# Tuning a minibinder against an FHA domain-containing protein

The target is an FHA domain-containing protein from a Deltaproteobacteria bacterium, and the starting design is a 90-residue helical minibinder.

Target sequence: MRFRLRNFTDKNLYPLTGLLKQIGRGMDCDIVIADPAVSRLHARLEKSGEGWVIVDLESRNGTKVNGESVREKILNPGDVIQIGGTSLKFEIDDQAEDPGESTRAGQNQAETPGVFSRLFPRKNKK

Starting design: SLGLMPIEAPLAIAEGFQLIKKLVREGDYDPDKFDDYFSGMLRIVREHPQFRDDFIRILKKLLERLKRKGASKELLNLVKEYIRKAEAVQ

Folding the sequences together gives this model.
């Protein structure tokens, strides 16, 4: 069973693959939220058994799950995470249930041509 | 001008770094590919200088990671060059 986050504001999807995802405003996070009320390193998702745990990284404004402030919480499908002014839904990743989807899920957000890739298509530099 | 709004700029730079992370993960240390991505990101930073210091910090972290992975002197010098170019951004 694979999971993802869904951003309510911009509809972006973040498949949760591997063991650890950093969330924050920092451009080197795995999940980057352009929200001034989000700390540069705000929270971390850690895989734990079959599920995921969210851990607040001593963020300035804290992390809430379903309206309650948490330092650490085991996530259930349907949980709503709030960081700053941004809400993210933790949900089952329907695309991950297809055979062969595992190789694509970890790249879903980064593989679709984003702003950077549209501005700077790959050059042939030989 | 790239026409990026200030809220778009950090997301575009982050995408550039995700492409770099993919090269590192795949062991694809072709300096030309790194140069393409760094040059695009630096162009964004020049138009949005408020992101300069974070860009430099991330490049310095990348440099140390590449040193530990035994990357070629060519690639290490390329990263150092972009750090210096970014330090000159006003």

The binder spans two patches of the target. The first centers on a loop carrying M27, D28 and D30, with V32 and A34 nearby. The second, near the C-terminus, includes a short helix and presents V115, F116, L119 and F120. Binder helix 1 reaches both, while helix 2 rests on the C-terminal patch and helix 3 on the loop.

All structures here are predictions, and every binding outcome is computed from them rather than measured. Each substitution is made in the binder, on the best design so far, and is judged against that design.

## 1. A12->L/D36->L

A12->L/D36->L is predicted to weaken binding sharply, leaving no reliable pose. Binder A12, in helix 1, sits against target V115 and F116, whereas D36, in helix 2, only grazes target K123. Leucine may be too large for the space alanine fills, but the paired change leaves the cause open. The starting design stays.

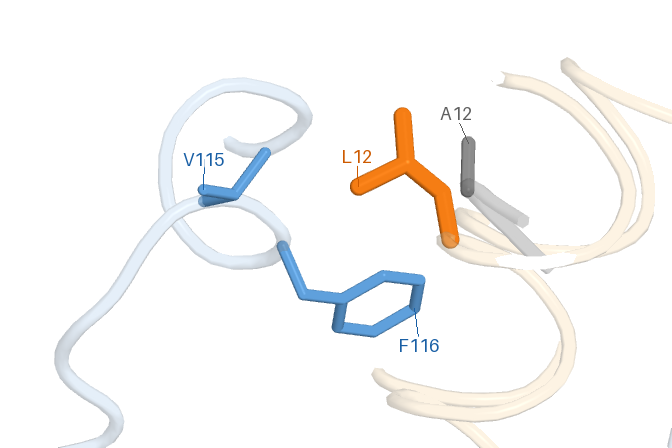
A12->L beside target V115 and F116, with the old side chain gray, the new one orange and target residues blue. Throughout, dashed lines are the polar contacts of just the one model drawn; the text follows the consensus of the predictions, so the two can differ.

## 2. G40->Y

The calculation disfavors G40->Y, and the substitution is dropped. Binder G40, in helix 2, lies just within reach of target F116 and F120. An aromatic ring might seem a natural partner for them, yet the variant cannot be placed with confidence. Having no side chain may be what lets the helix approach these rings.

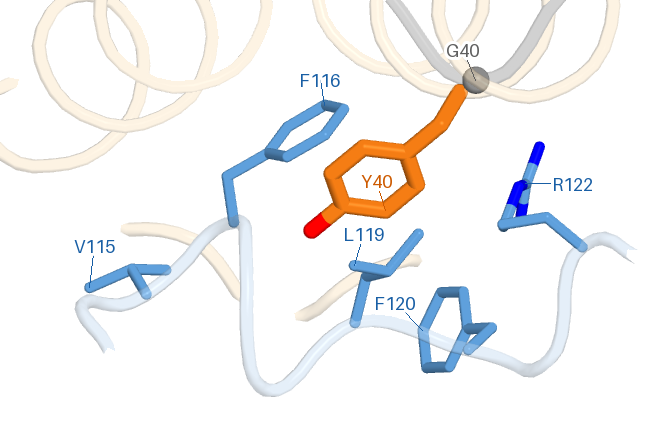
G40->Y with target V115, F116, L119, F120 and R122.

## 3. P10->Y

P10->Y is predicted to strengthen binding. In binder helix 1, proline touches only target M27. Tyrosine keeps that contact, extends over target R25, V32 and A34, and hydrogen-bonds to the R25 backbone. Elsewhere, binder F51 gains target M27 and binder L11 loses target A34. A broad ring with a polar tip plausibly suits this mix of nonpolar surface and exposed backbone. This becomes the best design so far.

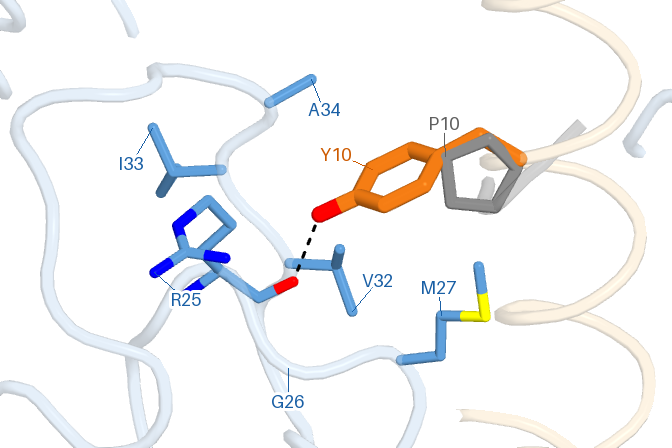
P10->Y with target R25, G26, M27, V32, I33 and A34.

## 4. I58->F

I58->F is predicted to destabilize the complex. Binder I58, in helix 3, nestles against target M27 and D28, but phenylalanine only brushes D28. Binder F17 picks up target M27, apparently without making up the loss. The rigid ring seems a poorer fit than a compact branched side chain, and isoleucine stays.

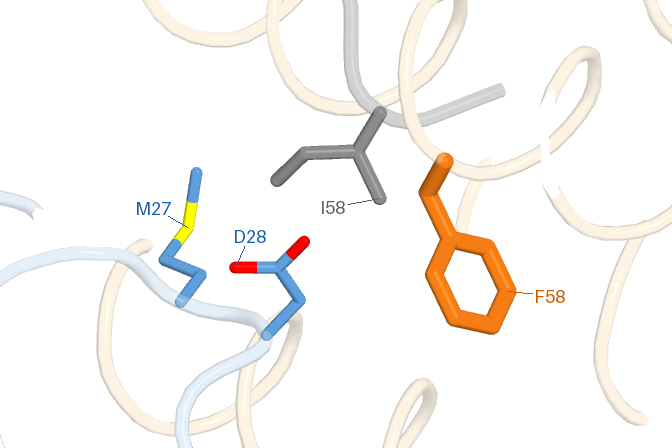
I58->F beside target M27 and D28.

## 5. M41->S

M41->S is disfavored by the calculation. Binder M41, in helix 2, leans on target F116, which the shorter serine hardly reaches. Binder R57 gains a salt bridge with target D28, but binder Y10 loses its packing on target V32 and A34. Thinner packing at both patches may explain the result in this setting, and the substitution is not kept.

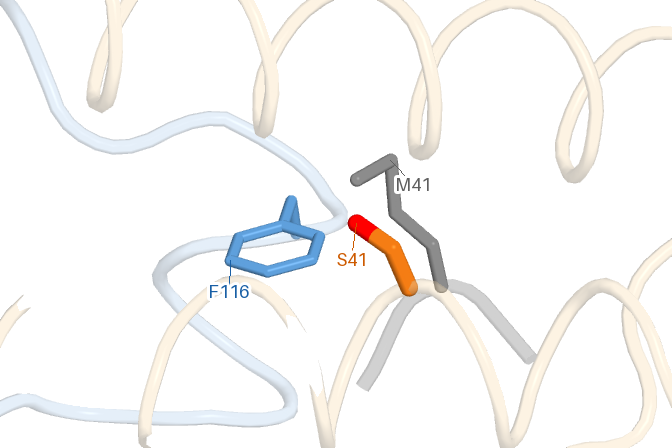
M41->S beside target F116.

## 6. G16->P/I58->V

G16->P/I58->V is predicted to stabilize the complex. In binder helix 1, G16 scarcely meets target F116, while proline sets its nonpolar ring against it. In helix 3, valine keeps the contact with target D28 but gives up M27.

Nearby packing rearranges as well. Binder L2 moves from target F120 to L119, and binder L4 and L11 gain target V115 and V32, respectively. Binder L19 leaves target F116, and binder F51 leaves target M27. The proline contact could help, although neither substitution is tested alone. Both carry forward.

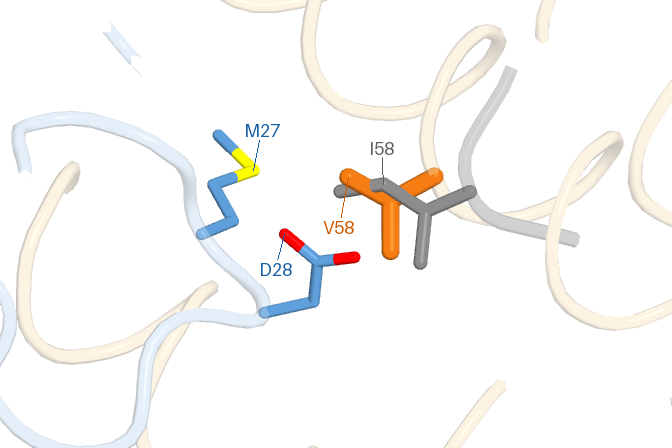
I58->V beside target M27 and D28.

## 7. D36->E/R57->Y

The calculation favors D36->E/R57->Y. Binder D36 has no steady target contact, and the longer glutamate just reaches target F116, R122 and K123. In helix 3, binder R57 lies against target R40, bringing positive charges together. Tyrosine preserves the packing without the like charge.

Binder D54 also gains a salt bridge with target R25, and binder F17 and F55 meet target D28 and M27, respectively, while binder L2 loses target L119. Better charge matching is a reasonable reading, with credit belonging to the pair. This is now the best design so far.

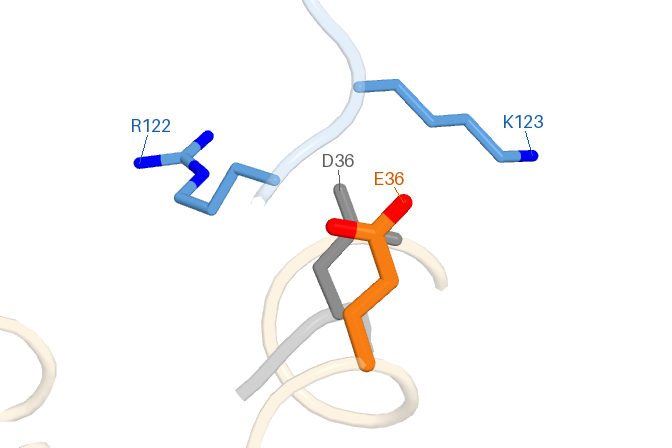
D36->E near target R122 and K123.

## 8. E8->Y/Y10->R

E8->Y/Y10->R is strongly disfavored, with no dependable model of the complex. Binder E8, in helix 1, has no consistent partner, but Y10 covers target R25, M27, V32 and A34 and bonds to the R25 backbone. Arginine removes that ring and could put a positive charge near target R25. This is a likely cause, though added bulk at position 8 may contribute. Neither change is kept.

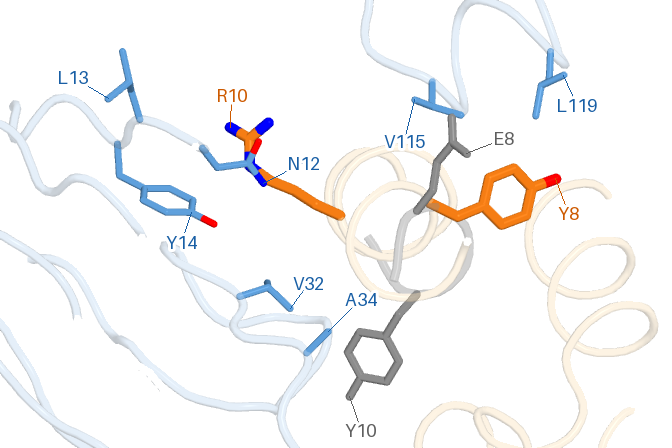
E8->Y/Y10->R laid onto the earlier design's pose, with target N12, L13, Y14, V32, A34, V115 and L119.

## 9. M41->S

On the present background, M41->S is predicted to strengthen binding. As in design 5, serine gives up most of the contact with target F116, and here binder I44 loses F116 too. This time, however, binder Y10 keeps its packing, binder E36 forms a salt bridge with target R122, and binder K33 and K21 settle against target R122 and D28, respectively.

The smaller side chain may let helix 2 shift in a way that pays off now that position 36 is glutamate, although other residues have changed too. A substitution's effect can depend on its background. S41 joins the best design so far.

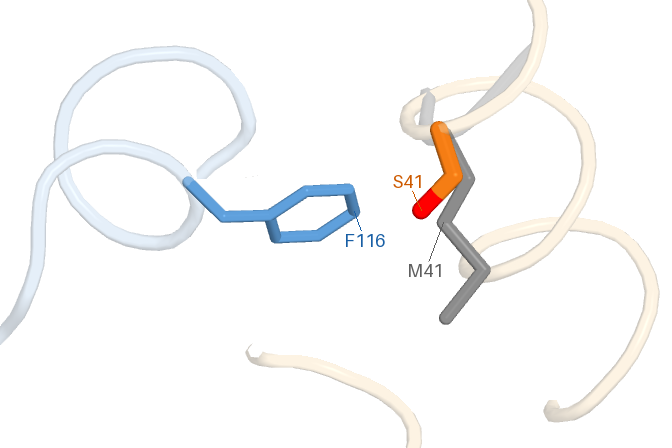
M41->S next to target F116.

## 10. E8->D/K33->R

E8->D/K33->R leaves predicted binding about the same. Binder E8 now touches target V115, and the shorter aspartate loses that contact. In helix 2, arginine lies against target R122 just as lysine does, so the like charges remain close. Both changes conserve charge, which may explain the flat result, and neither is adopted.

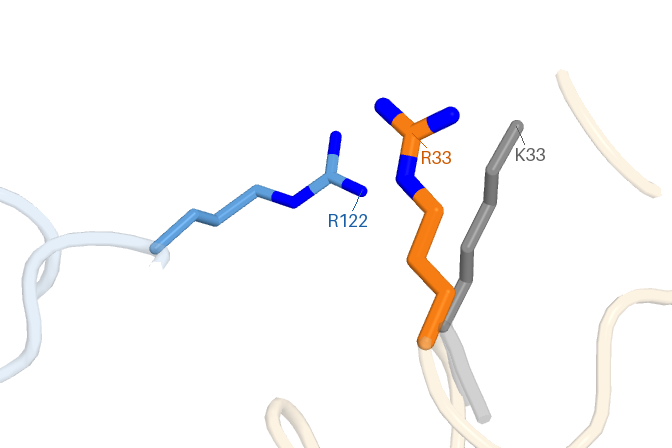
K33->R beside target R122.

## 11. E15->W/F55->V

E15->W/F55->V is predicted to destabilize the complex greatly, and no trustworthy pose emerges. Binder E15, in helix 1, lies against target G114 and F116 and hydrogen-bonds to S117 and to the backbone of V115, F116 and S117. A carboxylate suits the exposed backbone NH groups at the start of a helix, and tryptophan cannot accept those bonds. Valine meanwhile removes the helix 3 ring that rests on target M27. Either loss could matter, and the pair is discarded.

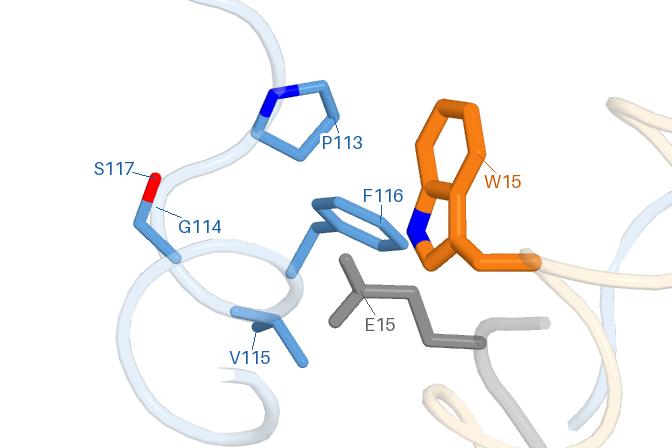
E15->W with target P113, G114, V115, F116 and S117.

## 12. A14->P/R43->G

The calculation heavily disfavors A14->P/R43->G and finds no convincing placement. Binder A14 fits against target M27 and V32, and binder R43 lies along target F120. Proline could distort helix 1 at a close contact, while glycine removes a packing side chain and may loosen helix 2. Their effects cannot be separated, and the best design so far stands.

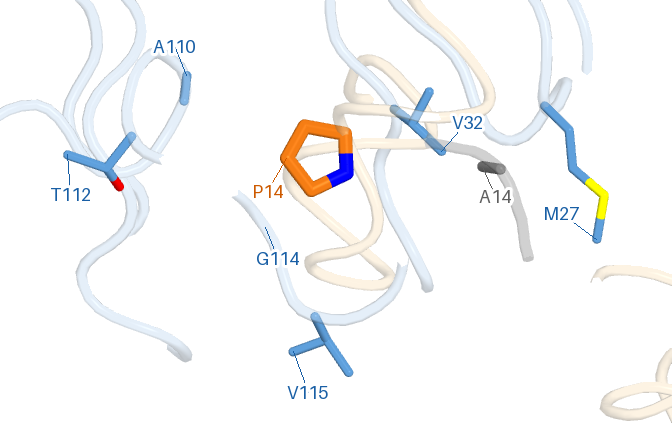
A14->P laid onto the earlier design's pose, with target M27, V32, A110, T112, G114 and V115.

## 13. E8->I/L11->M

E8->I/L11->M is predicted to weaken binding markedly. In binder helix 1, methionine still touches target V32, as leucine does, but isoleucine loses the contact E8 makes with target V115. The pose shifts, with binder L4 leaving target V115 and L119 and binder A12 leaving target V115. That lost packing probably matters, although the contacts do not reveal which substitution causes the move. Both are dropped.

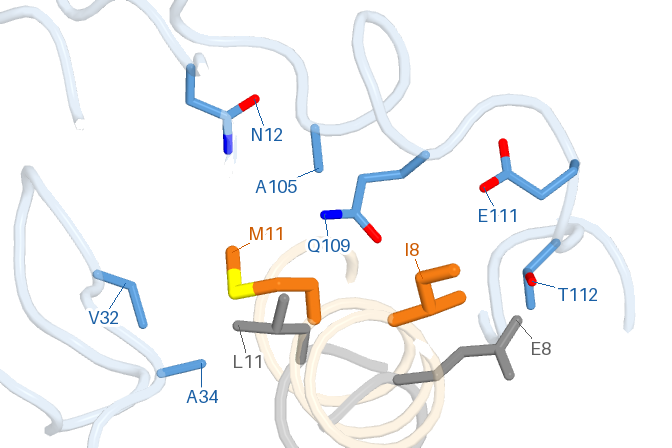
E8->I/L11->M with target N12, V32, A34, A105, Q109, E111 and T112.

## 14. I7->N

With I7->N, the computed stability of the complex is essentially unchanged. Binder I7, early in helix 1, skims target T9, D10 and A34. Asparagine rests on A34, while binder K33 loses its packing on target R122. This edge position seems to accept a polar side chain as readily as a nonpolar one, and isoleucine stays.

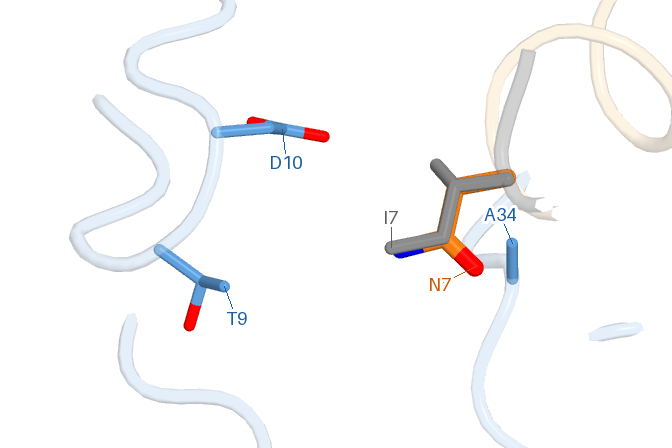
I7->N near target T9, D10 and A34.

## 15. M5->S

M5->S is neither favored nor disfavored by the calculation. Position 5 is in the binder's N-terminal loop, where neither residue makes a lasting target contact. Binder E8 loses target V115 at no evident cost, which suggests that this contact alone contributes little. Methionine is retained.

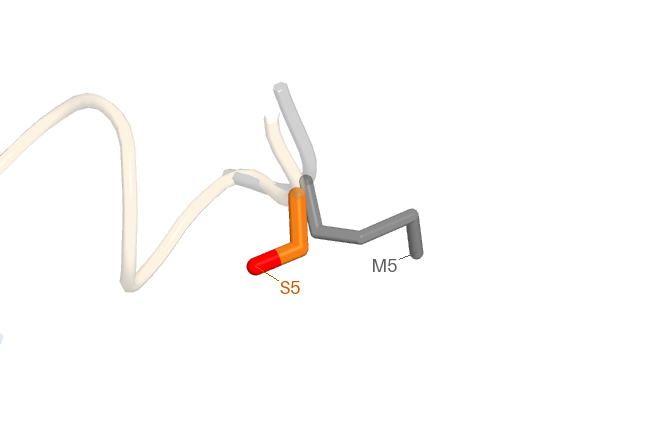
M5->S, with no target residue close enough to be drawn.

## 16. F17->S/K21->A

F17->S/K21->A is predicted to cause a large loss of binding, with no credible pose. In binder helix 1, F17 covers target M27 and D28. Binder K21 lies against target D28, hydrogen-bonds to its backbone and forms a salt bridge with target D30. The smaller residues remove both nonpolar cover and a complementary charge from this acidic loop, in unknown shares of the loss. The pair is not kept.

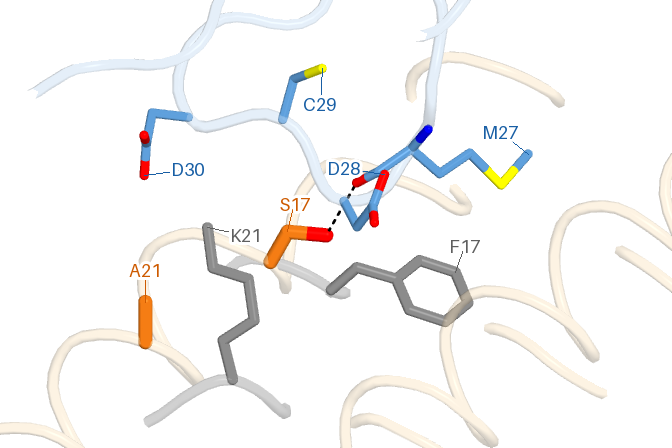
F17->S/K21->A with target M27, D28, C29 and D30.

## The final design

The best overall is design 9, carrying P10->Y/G16->P/D36->E/M41->S/R57->Y/I58->V. Its complex is confidently modelled, and it is predicted to bind far more strongly than the start.

Final design: SLGLMPIEAYLAIAEPFQLIKKLVREGDYDPDKFDEYFSGSLRIVREHPQFRDDFIYVLKKLLERLKRKGASKELLNLVKEYIRKAEAVQ

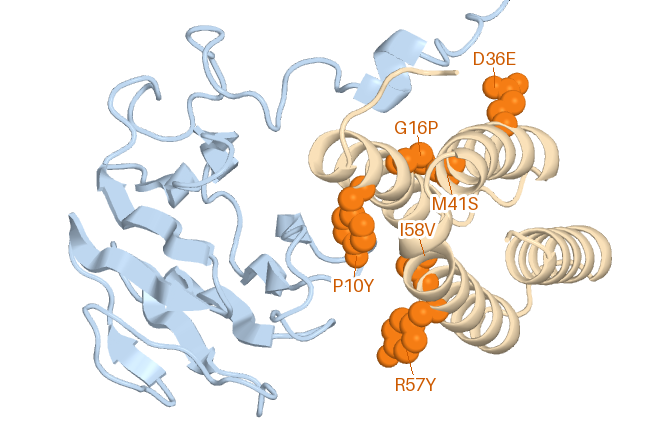
The whole final complex, with the target pale blue, the binder pale orange and side chains that differ from the start as orange spheres.

## What this target wants

Around target M27 and V32, the predictions favor nonpolar cover from binder Y10, L11, I13, A14, F17 and F55, with tyrosine also bonding to the target R25 backbone. Binder position 58 does better with a compact branched residue than with phenylalanine.

At the C-terminal patch, the favored design presents binder A12, P16 and Y37 to target F116, and binder R43 and I44 to target F120. Binder E15 supplies an acceptor for the start of the target's helix. Binder position 40 favors glycine over tyrosine, and serine at 41 helps only in the later background.

Around these patches, the predictions favor matched charges: binder K21 and K61 by target D30 and D28, binder D54 by target R25 and R40, binder E36 by target R122, and uncharged binder Y57 against target R40. Binder positions 5 and 7 tolerate the polar residues tried. The predictions argue against bulk at close contacts, likely helix disruption at binder positions 14 and 43, and removal of Y10, E15, F17 or K21, though much of that evidence comes from paired substitutions.